# Design review: a nanobody against ammonia monooxygenase

This site on ammonia monooxygenase poses a problem of mixed chemistry. Hydrophobic side chains lie among charged and polar ones on a set of strands, and the chain ends nearby in an acidic loop. A binder has to cover the greasy surface while offering new partners to the polar groups it takes out of water. Every structure and outcome here is predicted, and none is measured.

Target sequence: MSGFVRLSPVLERSGDKIFFECPGCQMLHGINVESDAYPRWTWNGSVDRPTFQPSVLVRYPWRLLASGEREQVTCHSFVTDGRIQFLDDCTHALAGQTVDLPELES

Starting nanobody: EVQLVESGGGVVQPGRSLRLSCAASGFAISSVSLHWVRQAPGKGLEWIGNIKSSGTITYNPSLKSLVTISRDDSTNTLYLQMNSLRAEDTAIYYCARRLMPNFDTGYWGKGTLVTVSS

Predicted complex (target, then binder):
Amino acid sequence: MSGFVRLSPVLERSGDKIFFECPGCQMLHGINVESDAYPRWTWNGSVDRPTFQPSVLVRYPWRLLASGEREQVTCHSFVTDGRIQFLDDCTHALAGQTVDLPELES
Amino acid sequence: EVQLVESGGGVVQPGRSLRLSCAASGFAISSVSLHWVRQAPGKGLEWIGNIKSSGTITYNPSLKSLVTISRDDSTNTLYLQMNSLRAEDTAIYYCARRLMPNFDTGYWGKGTLVTVSS
């Protein structure tokens, strides 16, 4: 079982990844900041007001449609200075909005 | 040791209701977010919804009219109420903690099988 280390109210670390809660997806997003694996993000080092570059793009199947196809969830954002700005191509309710990163649940 | 144990699955007729339980140990469910997830035979995982420590509940929009999530802090148990069950609701149902969109990491129960069959 991988250990998580709380860095701040909004960030935690496990291995080479930094994690935050996405209020659009209601799930954790993990950011690869230090490994040789791609993609890799630049982090400003701030645990309270993080900036990650470039944008964070996450895609996953959310549900099975009546047709037998899976609906693709797209979550595309910039995390800047402790806020998350969702781009218009997001398929969730926060598309086009900017909000503070929420406090993590353990 | 952190554990999640699902129960309440079984064979049910279409149109009926069923309540699943997730008994948690090793942590207080009131302090974390917990999720319900299911996997139909031969299919990928599907997110059902979550409940945050505050009690705020969010549902997969396609399932919102069919399911209700609740929690009993005194028994440390998470519940999933499912109504008007259909054959496509046949799946193994899991509760999970620390869920990610790709389902790579998280604490998972072993699941409970629900079969909806006439």
């Amino acid at each position: 079982m991988s250990g998580f280390v709380r860095l701040s109210p909004v960030l935690e670390r496990s291995g080479d990844k930094i994690f935050f809660e996405c209020p659009g997806c209601q799930m954790l997003h993990g950011i690869n900041v230090e490994s040789d694996a791609y993609p890799r993000w630049t982090w400003n080092g701030s645990v309270d007001r993080p900036t990650f570059q470039p944008s964070v793009l996450v895609r996953y199947p959310w549900r099975l449609l009546a047709s037998g196809e899976r609906e693709q969830v797209t979550c595309h954002s910039f995390v800047t200075d402790g806020r998350i700005q969702f781009l218009d191509d997001c398929t969730h309710a926060l598309a086009g909005q900017t909000v503070d990163l929420p406090e993590l649940e353990s | 040791e952190v554990q999640l144990v699902e129960s309440g699955g079984g064979v049910v007729q279409p149109g009926r209701s069923l309540r699943l339980s997730c008994a948690a140990s090793g942590f207080a469910i009131s302090s974390v977010s917990l999720h319900w997830v299911r996997q139909a035979p031969g299919k990928g995982l599907e997110w059902i919804g979550n409940i945050k420590s505050s009690g705020t509940i969010t549902y997969n929009p396609s399932l919102k009219s069919l399911v209700t999530i609740s929690r009993d802090d005194s028994t440390n148990t998470l519940y999933l109420q499912m109504n008007s069950l259909r054959a496509e609701d046949t799946a193994i149902y899991y509760c999970a903690r620390r869920l990610m969109p790709n389902f790579d990491t998280g604490y998972w129960g072993k699941g409970t099988l629900v079969t909806v069959s006439s």

Residues are numbered sequentially along each chain, not by an antibody scheme. At the start, the binder's CDR3 loop lies against the target's strands around Met27 and Leu28, CDR1 meets the target's terminal Glu105 and Ser106, and CDR2 reaches target Glu21, Gln26 and Glu105. Each mutant is made from the best design so far, called the parent, and compared with it.

## 1. Ser33Ala/Tyr59Gly/Leu99Trp

Predicted affinity for Ser33Ala/Tyr59Gly/Leu99Trp is down. In the parent, Leu99 rests against target Met27 and makes a main-chain hydrogen bond with target Leu28, Ser33 touches target Glu105, and Tyr59 has no lasting contact. The mutant cannot be placed reliably on the target. A bulky indole might push the paired backbones apart, but the replacements are not separated here. The starting design remains the parent.

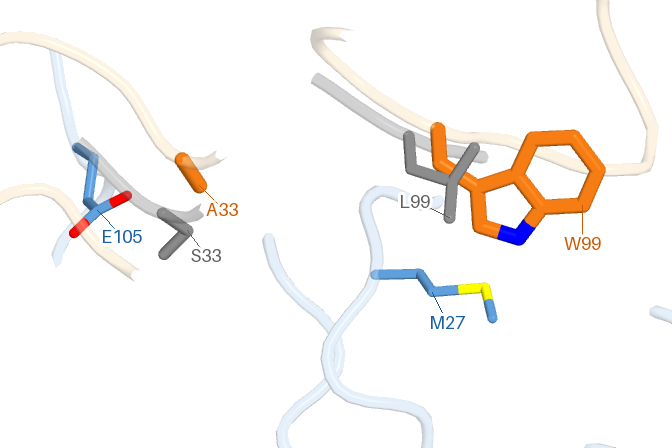
Leu99Trp and Ser33Ala beside target Met27 and Glu105, with old side chains gray, new ones orange and target residues blue. Throughout, dashed lines are the polar contacts of just the one model drawn; the text follows the consensus of the predictions, so the two can differ.

## 2. Ser31Thr/Ser53Thr/Met100Tyr

The expectation is that Ser31Thr/Ser53Thr/Met100Tyr weakens binding. The parent's Ser53 hydrogen-bonds to target Glu105, its Met100 lies against target Phe19, and its Ser31 only grazes the target's tail. Threonine adds a methyl group beside the hydroxyl, and tyrosine puts a rigid ring in place of a flexible chain. Either could disturb the fit, though the mutant has no dependable bound structure to show it, and it is set aside.

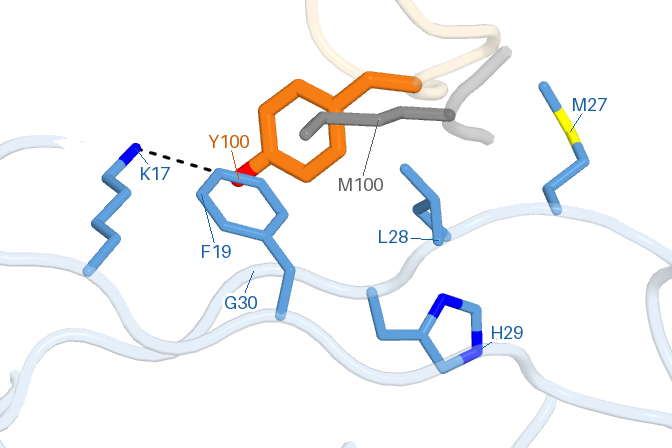
Met100Tyr among target residues including Phe19, Met27 and Leu28.

## 3. Arg98Gly

According to the structural model, Arg98Gly decreases binding to the target. The binder's Arg98 suits both sides of the site's chemistry, forming a salt bridge with target Glu12 while lying against target Phe4, Leu28 and Ser106. Glycine has no side chain for either job and also loosens the loop, which plausibly explains the loss. The mutant's placement is uncertain, and arginine stays.

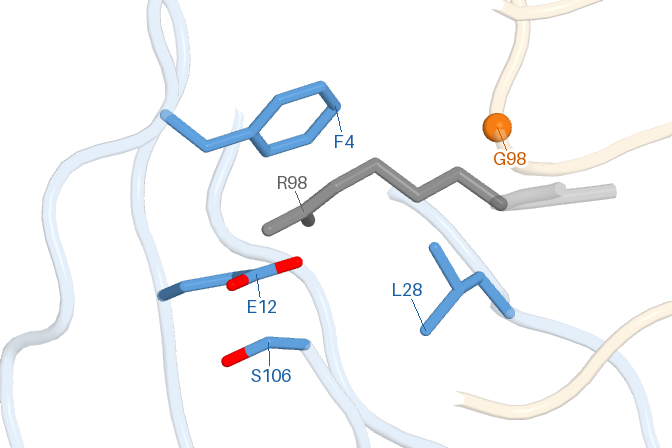
Arg98Gly laid onto the parent's pose, with target Phe4, Glu12, Leu28 and Ser106.

## 4. Ser53Thr

After Ser53Thr, the binder is predicted to bind more loosely. The parent's Ser53 hydrogen-bonds to target Glu105 through both its backbone and its hydroxyl. Threonine retains these groups, yet no convincing complex emerges, which suggests that its methyl branch crowds the spot or turns the hydroxyl away. This replacement may also have contributed to the loss in mutant 2. Serine stays.

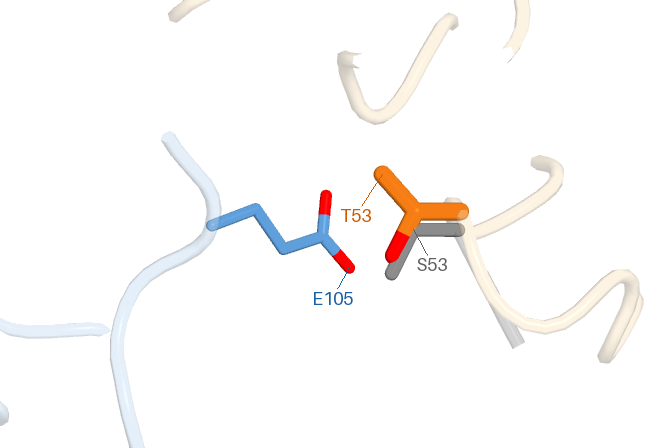
Ser53Thr beside target Glu105.

## 5. Ser54Thr/Met100Tyr

Variant Ser54Thr/Met100Tyr, modelled against the target, shows a loss in affinity. The parent's Ser54 has no regular partner, whereas its Met100 leans on target Phe19. Tyrosine is therefore the likelier cause, since its ring cannot adapt as methionine does. That remains an inference, because the replacements come together and the new contacts are unresolved. Neither is kept.

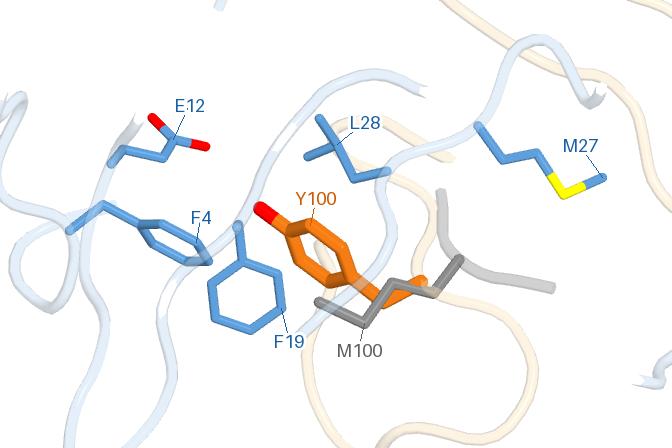
Met100Tyr with target Phe4, Glu12, Phe19, Met27 and Leu28.

## 6. Val32Ser/Pro101Ala/Tyr107Met

The computed interaction made by Val32Ser/Pro101Ala/Tyr107Met gains strength over the parent. Where the binder's Val32 simply touches target Ser106, Ser32 hydrogen-bonds to that residue's backbone. The binder's unchanged Ser31 now bonds to Ser106 too, through main chain and side chain, while its Arg98 loses contact there.

In CDR3, Pro101 sits against target Met27, His29, Val58 and Tyr60, but proline has no backbone NH to donate. Ala101 has one, and it gains a main-chain hydrogen bond with target Leu28 while keeping the Met27 and Tyr60 contacts. The binder's Met107 gives up the contact that tyrosine makes with target Met1. Better hydrogen bonding seems to outweigh the lost packing, although no single replacement can take the credit. This mutant becomes the parent.

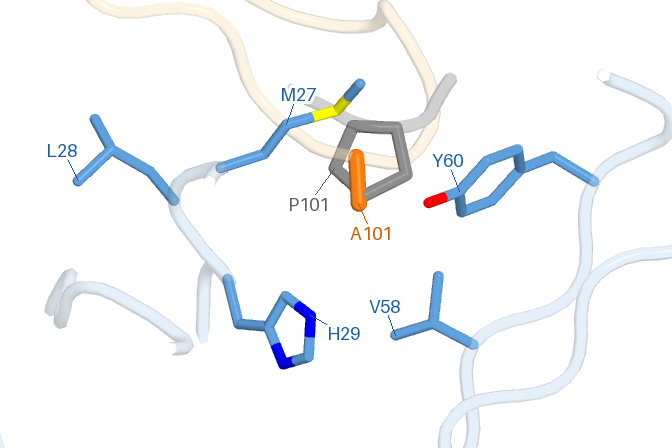
Pro101Ala with target Met27, Leu28, His29, Val58 and Tyr60.

## 7. Ser31Asp/Thr58Ser/Leu99Thr

Predicted affinity for Ser31Asp/Thr58Ser/Leu99Thr is sharply down. The parent's Ser31 hydrogen-bonds to target Ser106, and aspartate would bring a negative charge to that acidic tail. The parent's Thr58 and Leu99 cover target Gln26 and Met27 respectively, and both replacements offer less nonpolar surface. Any of these could matter, as no trustworthy complex is available to distinguish them. The parent stands.

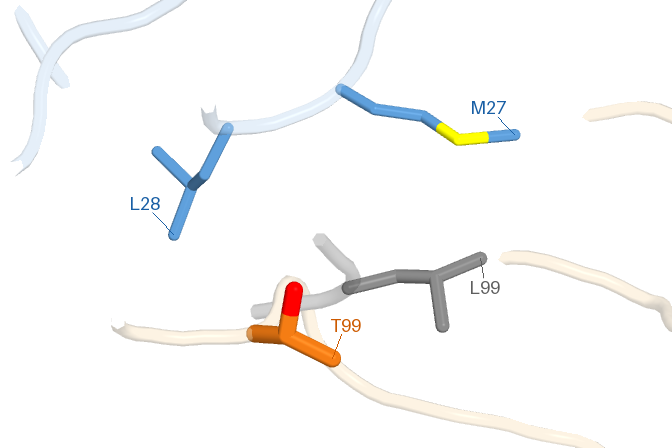
Leu99Thr laid onto the parent's pose, with target Met27 and Leu28.

## 8. Ser33Arg/Lys52Ser/Arg98Asn

The expectation is that Ser33Arg/Lys52Ser/Arg98Asn greatly weakens binding. In the parent, Lys52 pairs with target Glu21 and hydrogen-bonds to target Gln26, while Arg98 pairs with target Glu12. Short neutral residues cannot supply those salt bridges. An arginine at binder position 33 might in principle attract the adjacent target Glu105, but it does not rescue this combination. The mutant finds no clear position on the target and is dropped.

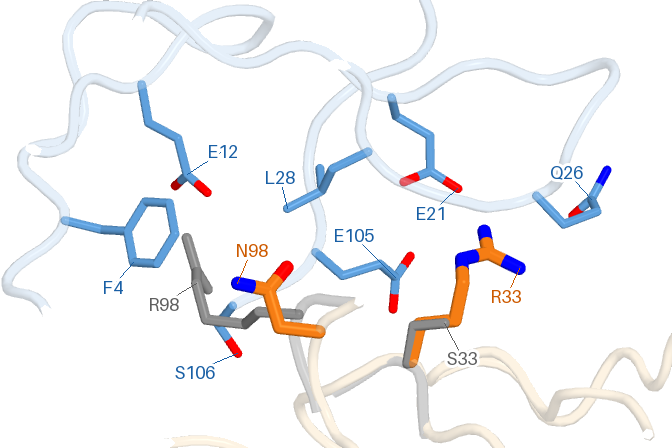
Arg98Asn and Ser33Arg laid onto the parent's pose, with target residues including Phe4, Glu12, Glu21 and Glu105.

## 9. His35Gln

According to the structural model, His35Gln decreases binding to the target by a large margin. The binder's His35 only brushes target Gln26 and Met27, and the mutant's bound geometry is uncertain, so the contacts do not explain a loss this size. The ring may help support the binder's own loops. Histidine stays.

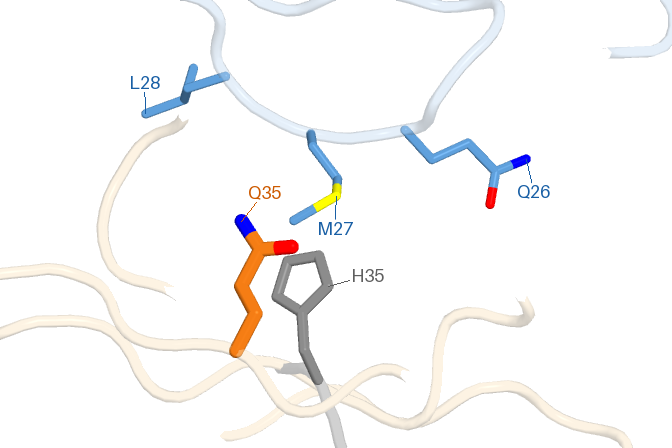
His35Gln near target Gln26, Met27 and Leu28.

## 10. Ser31Val/Lys52Asn/Arg98Trp

After Ser31Val/Lys52Asn/Arg98Trp, the binder is predicted to bind far more loosely. Valine lacks the hydroxyl with which the parent's Ser31 holds target Ser106, and the other replacements remove the charges facing target Glu21 and Glu12. Tryptophan could conceivably cover target Phe4, but added hydrophobic surface appears a poor exchange for these polar contacts taken together. No reliable complex results, and the parent is retained.

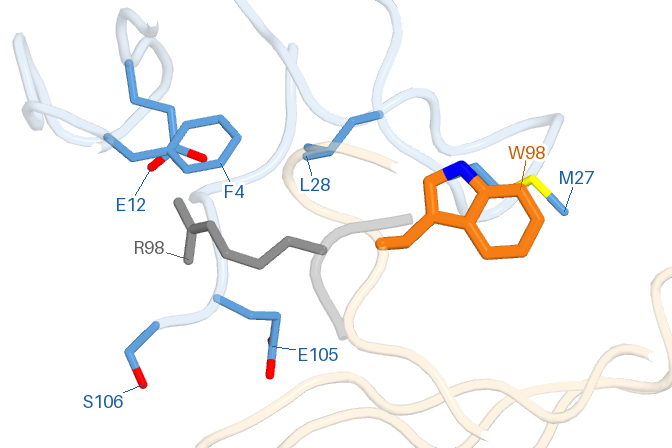
Arg98Trp laid onto the parent's pose, with target residues including Phe4, Glu12 and Leu28.

## 11. Ser53Tyr/Ala101Thr

Variant Ser53Tyr/Ala101Thr, modelled against the target, shows a large loss in affinity. Both replacements enlarge a small binder residue whose backbone bonds to the target: Ser53 to target Glu105, and Ala101 to target Leu28. Such bonds require a close approach, which a ring or a branch may prevent. The mutant's placement is too doubtful to assign the blame, and neither replacement is kept.

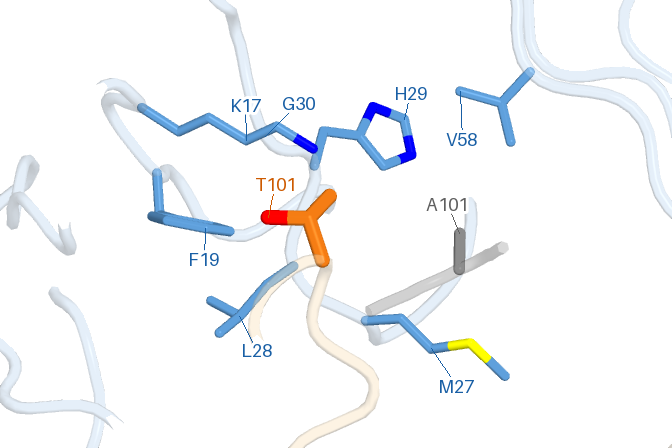
Ala101Thr laid onto the parent's pose, with target residues including Met27, Leu28, His29 and Val58.

## 12. Ser32Tyr/Ser33Ala/Met100Leu

The computed interaction made by Ser32Tyr/Ser33Ala/Met100Leu loses strength against the parent. Tyrosine holds its hydroxyl much farther out than serine, so it probably cannot reproduce the bond from binder Ser32 to the backbone of target Ser106. The other replacements alter the surfaces meeting target Glu105 and Phe19. With the new contacts undetermined, their shares are unknown, and the parent stands.

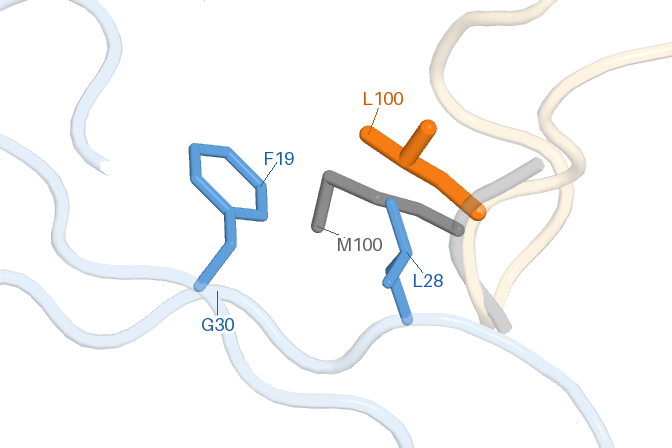
Met100Leu with target Phe19, Leu28 and Gly30.

## 13. Thr105Gly

Predicted affinity for Thr105Gly is up. The binder's Thr105 only skims target Phe4, and glycine makes no persistent contact, so the benefit looks indirect. The binder's Met100 now reaches Phe4, and its Arg98 hydrogen-bonds to the backbone of target Glu105. Binder Asn50 shifts its bond from the backbone to the side chain of target Gln26, while binder Ala101 loses touch with target Met27. Glycine may let CDR3 settle into a better-fitting shape. This mutant becomes the parent.

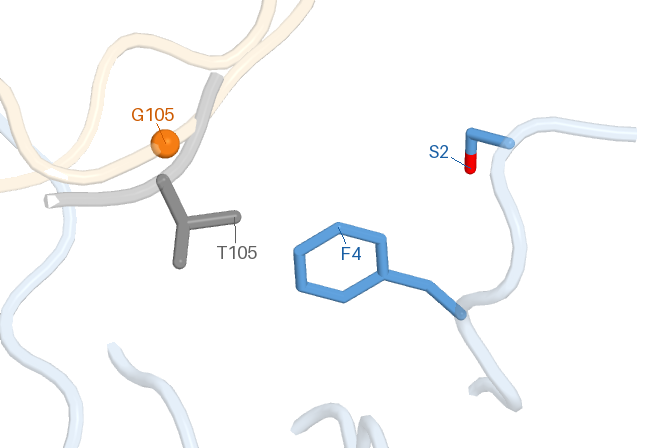
The binder's Thr105Gly near target Ser2 and Phe4.

## 14. Ser33Ala

The expectation is that Ser33Ala leaves binding essentially unchanged. In this parent, Ser33 bonds to target Glu105 through its backbone. Alanine keeps that bond and also nestles against the glutamate, so the hydroxyl appears dispensable. Elsewhere, binder Lys52 gains a hydrogen bond to target Gln26, and binder Arg98 loses its bond to the Glu105 backbone. The parent stays as it is.

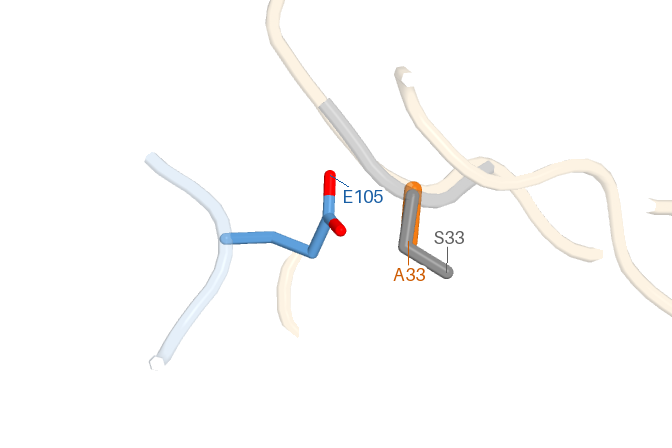
Ser33Ala beside target Glu105.

## 15. Ile29Phe/Ser33Ala

According to the structural model, Ile29Phe/Ser33Ala increases binding to the target. The binder's Ala33 meets target Glu105 just as in mutant 14, which points to Ile29Phe as the source of the gain, at least alongside alanine. Neither isoleucine nor phenylalanine at binder position 29 holds a target contact, so the ring may act by bracing CDR1 from within.

Binder Arg97 gains a hydrogen bond to the backbone of target Ser106, although binder Ser31 loses part of its bonding to that residue. Binder Arg98 trades its bond to the Glu105 backbone for contact with target Leu28. Both replacements pass into the new parent.

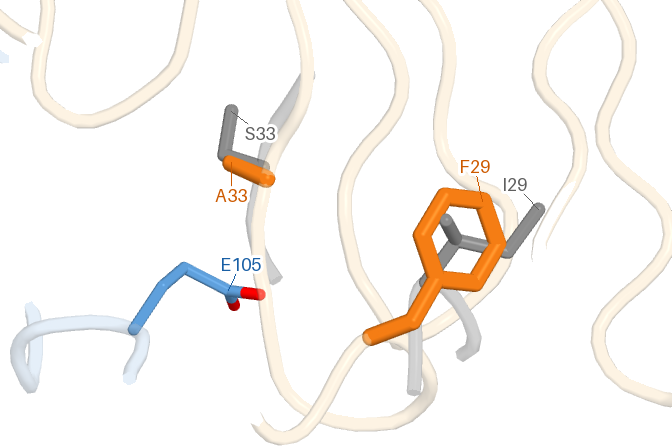
Ser33Ala and Ile29Phe, with target Glu105.

## 16. Met100Ile

After Met100Ile, the binder is predicted to bind much as before. The parent's methionine touches target Phe4 and Phe19, whereas isoleucine touches target Phe19 and Leu28. One hydrophobic neighbor is exchanged for another, apparently at little net cost. Methionine is retained.

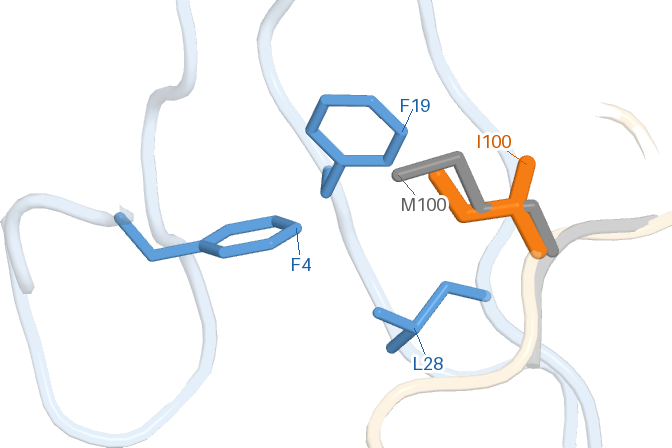
Met100Ile with target Phe4, Phe19 and Leu28.

## 17. Ser31Glu/Arg97Gln/Arg98Ile

Variant Ser31Glu/Arg97Gln/Arg98Ile, modelled against the target, shows a steep loss in affinity. The parent's Ser31 and Arg97 both hydrogen-bond to target Ser106, and its Arg98 bridges to target Glu12. Every replacement makes the binder more negative opposite acidic groups, which probably outweighs any relief from removing a positive charge near target Arg6. The mutant cannot be positioned with confidence and is not kept.

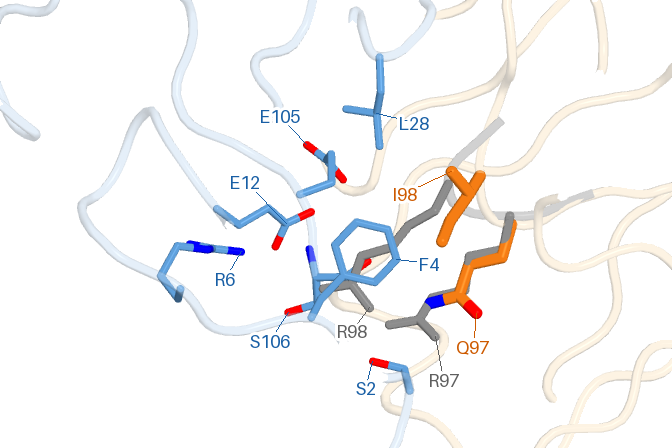
Arg98Ile and Arg97Gln laid onto the parent's pose, with target residues including Phe4, Arg6, Glu12 and Ser106.

## The best design and what the target wants

The best design is mutant 15, which carries Ile29Phe/Val32Ser/Ser33Ala/Pro101Ala/Thr105Gly/Tyr107Met relative to the start. It is predicted to bind far better than the starting nanobody, with moderate confidence in the modelled interface.

Final sequence: EVQLVESGGGVVQPGRSLRLSCAASGFAFSSSALHWVRQAPGKGLEWIGNIKSSGTITYNPSLKSLVTISRDDSTNTLYLQMNSLRAEDTAIYYCARRLMANFDGGMWGKGTLVTVSS

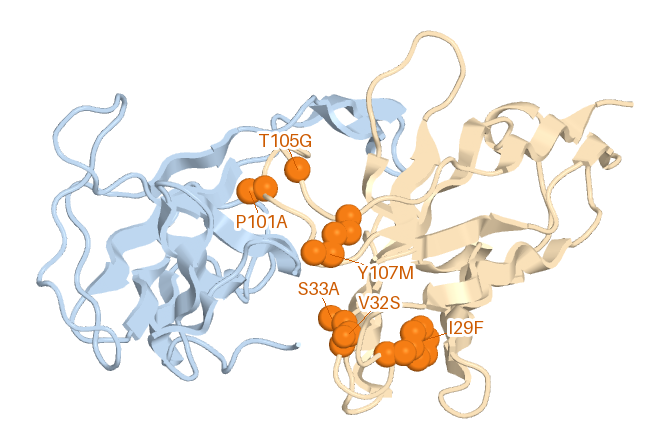
The whole final complex, with the target pale blue, the binder pale orange and side chains that differ from the start as orange spheres.

At the target's Glu105 and Ser106, the predictions favor small residues that can hydrogen-bond at close range: serine at binder positions 31, 32 and 53, and alanine or serine at 33, supported by the longer reach of Arg97. Across the strands, they favor positive charges at binder positions 52 and 98, opposite target Glu21 and Glu12. Arginine at 98 also covers target Phe4 and Leu28.

In the middle of the site, the favored design pairs the backbones of its Leu99 and Ala101 with target Leu28, and sets an aliphatic side chain at position 100 against target Phe19, where methionine and isoleucine fare alike. Binder Trp47, Asn50, Thr58 and Phe103 complete the surface around target Gln26 and Met27, though none is tested alone. Positions with little or no target contact matter too, with the binder's Phe29, His35 and Gly105 all preferred, perhaps for loop shape.

The predictions argue directly against stripping the side chain from binder Arg98, adding even a methyl group to Ser53, and exchanging His35 for glutamine. On the weaker evidence of combined replacements, they also discourage acidic residues at binder position 31, loss of the charge at 52, and bulky rings at 32, 53, 99 or 100.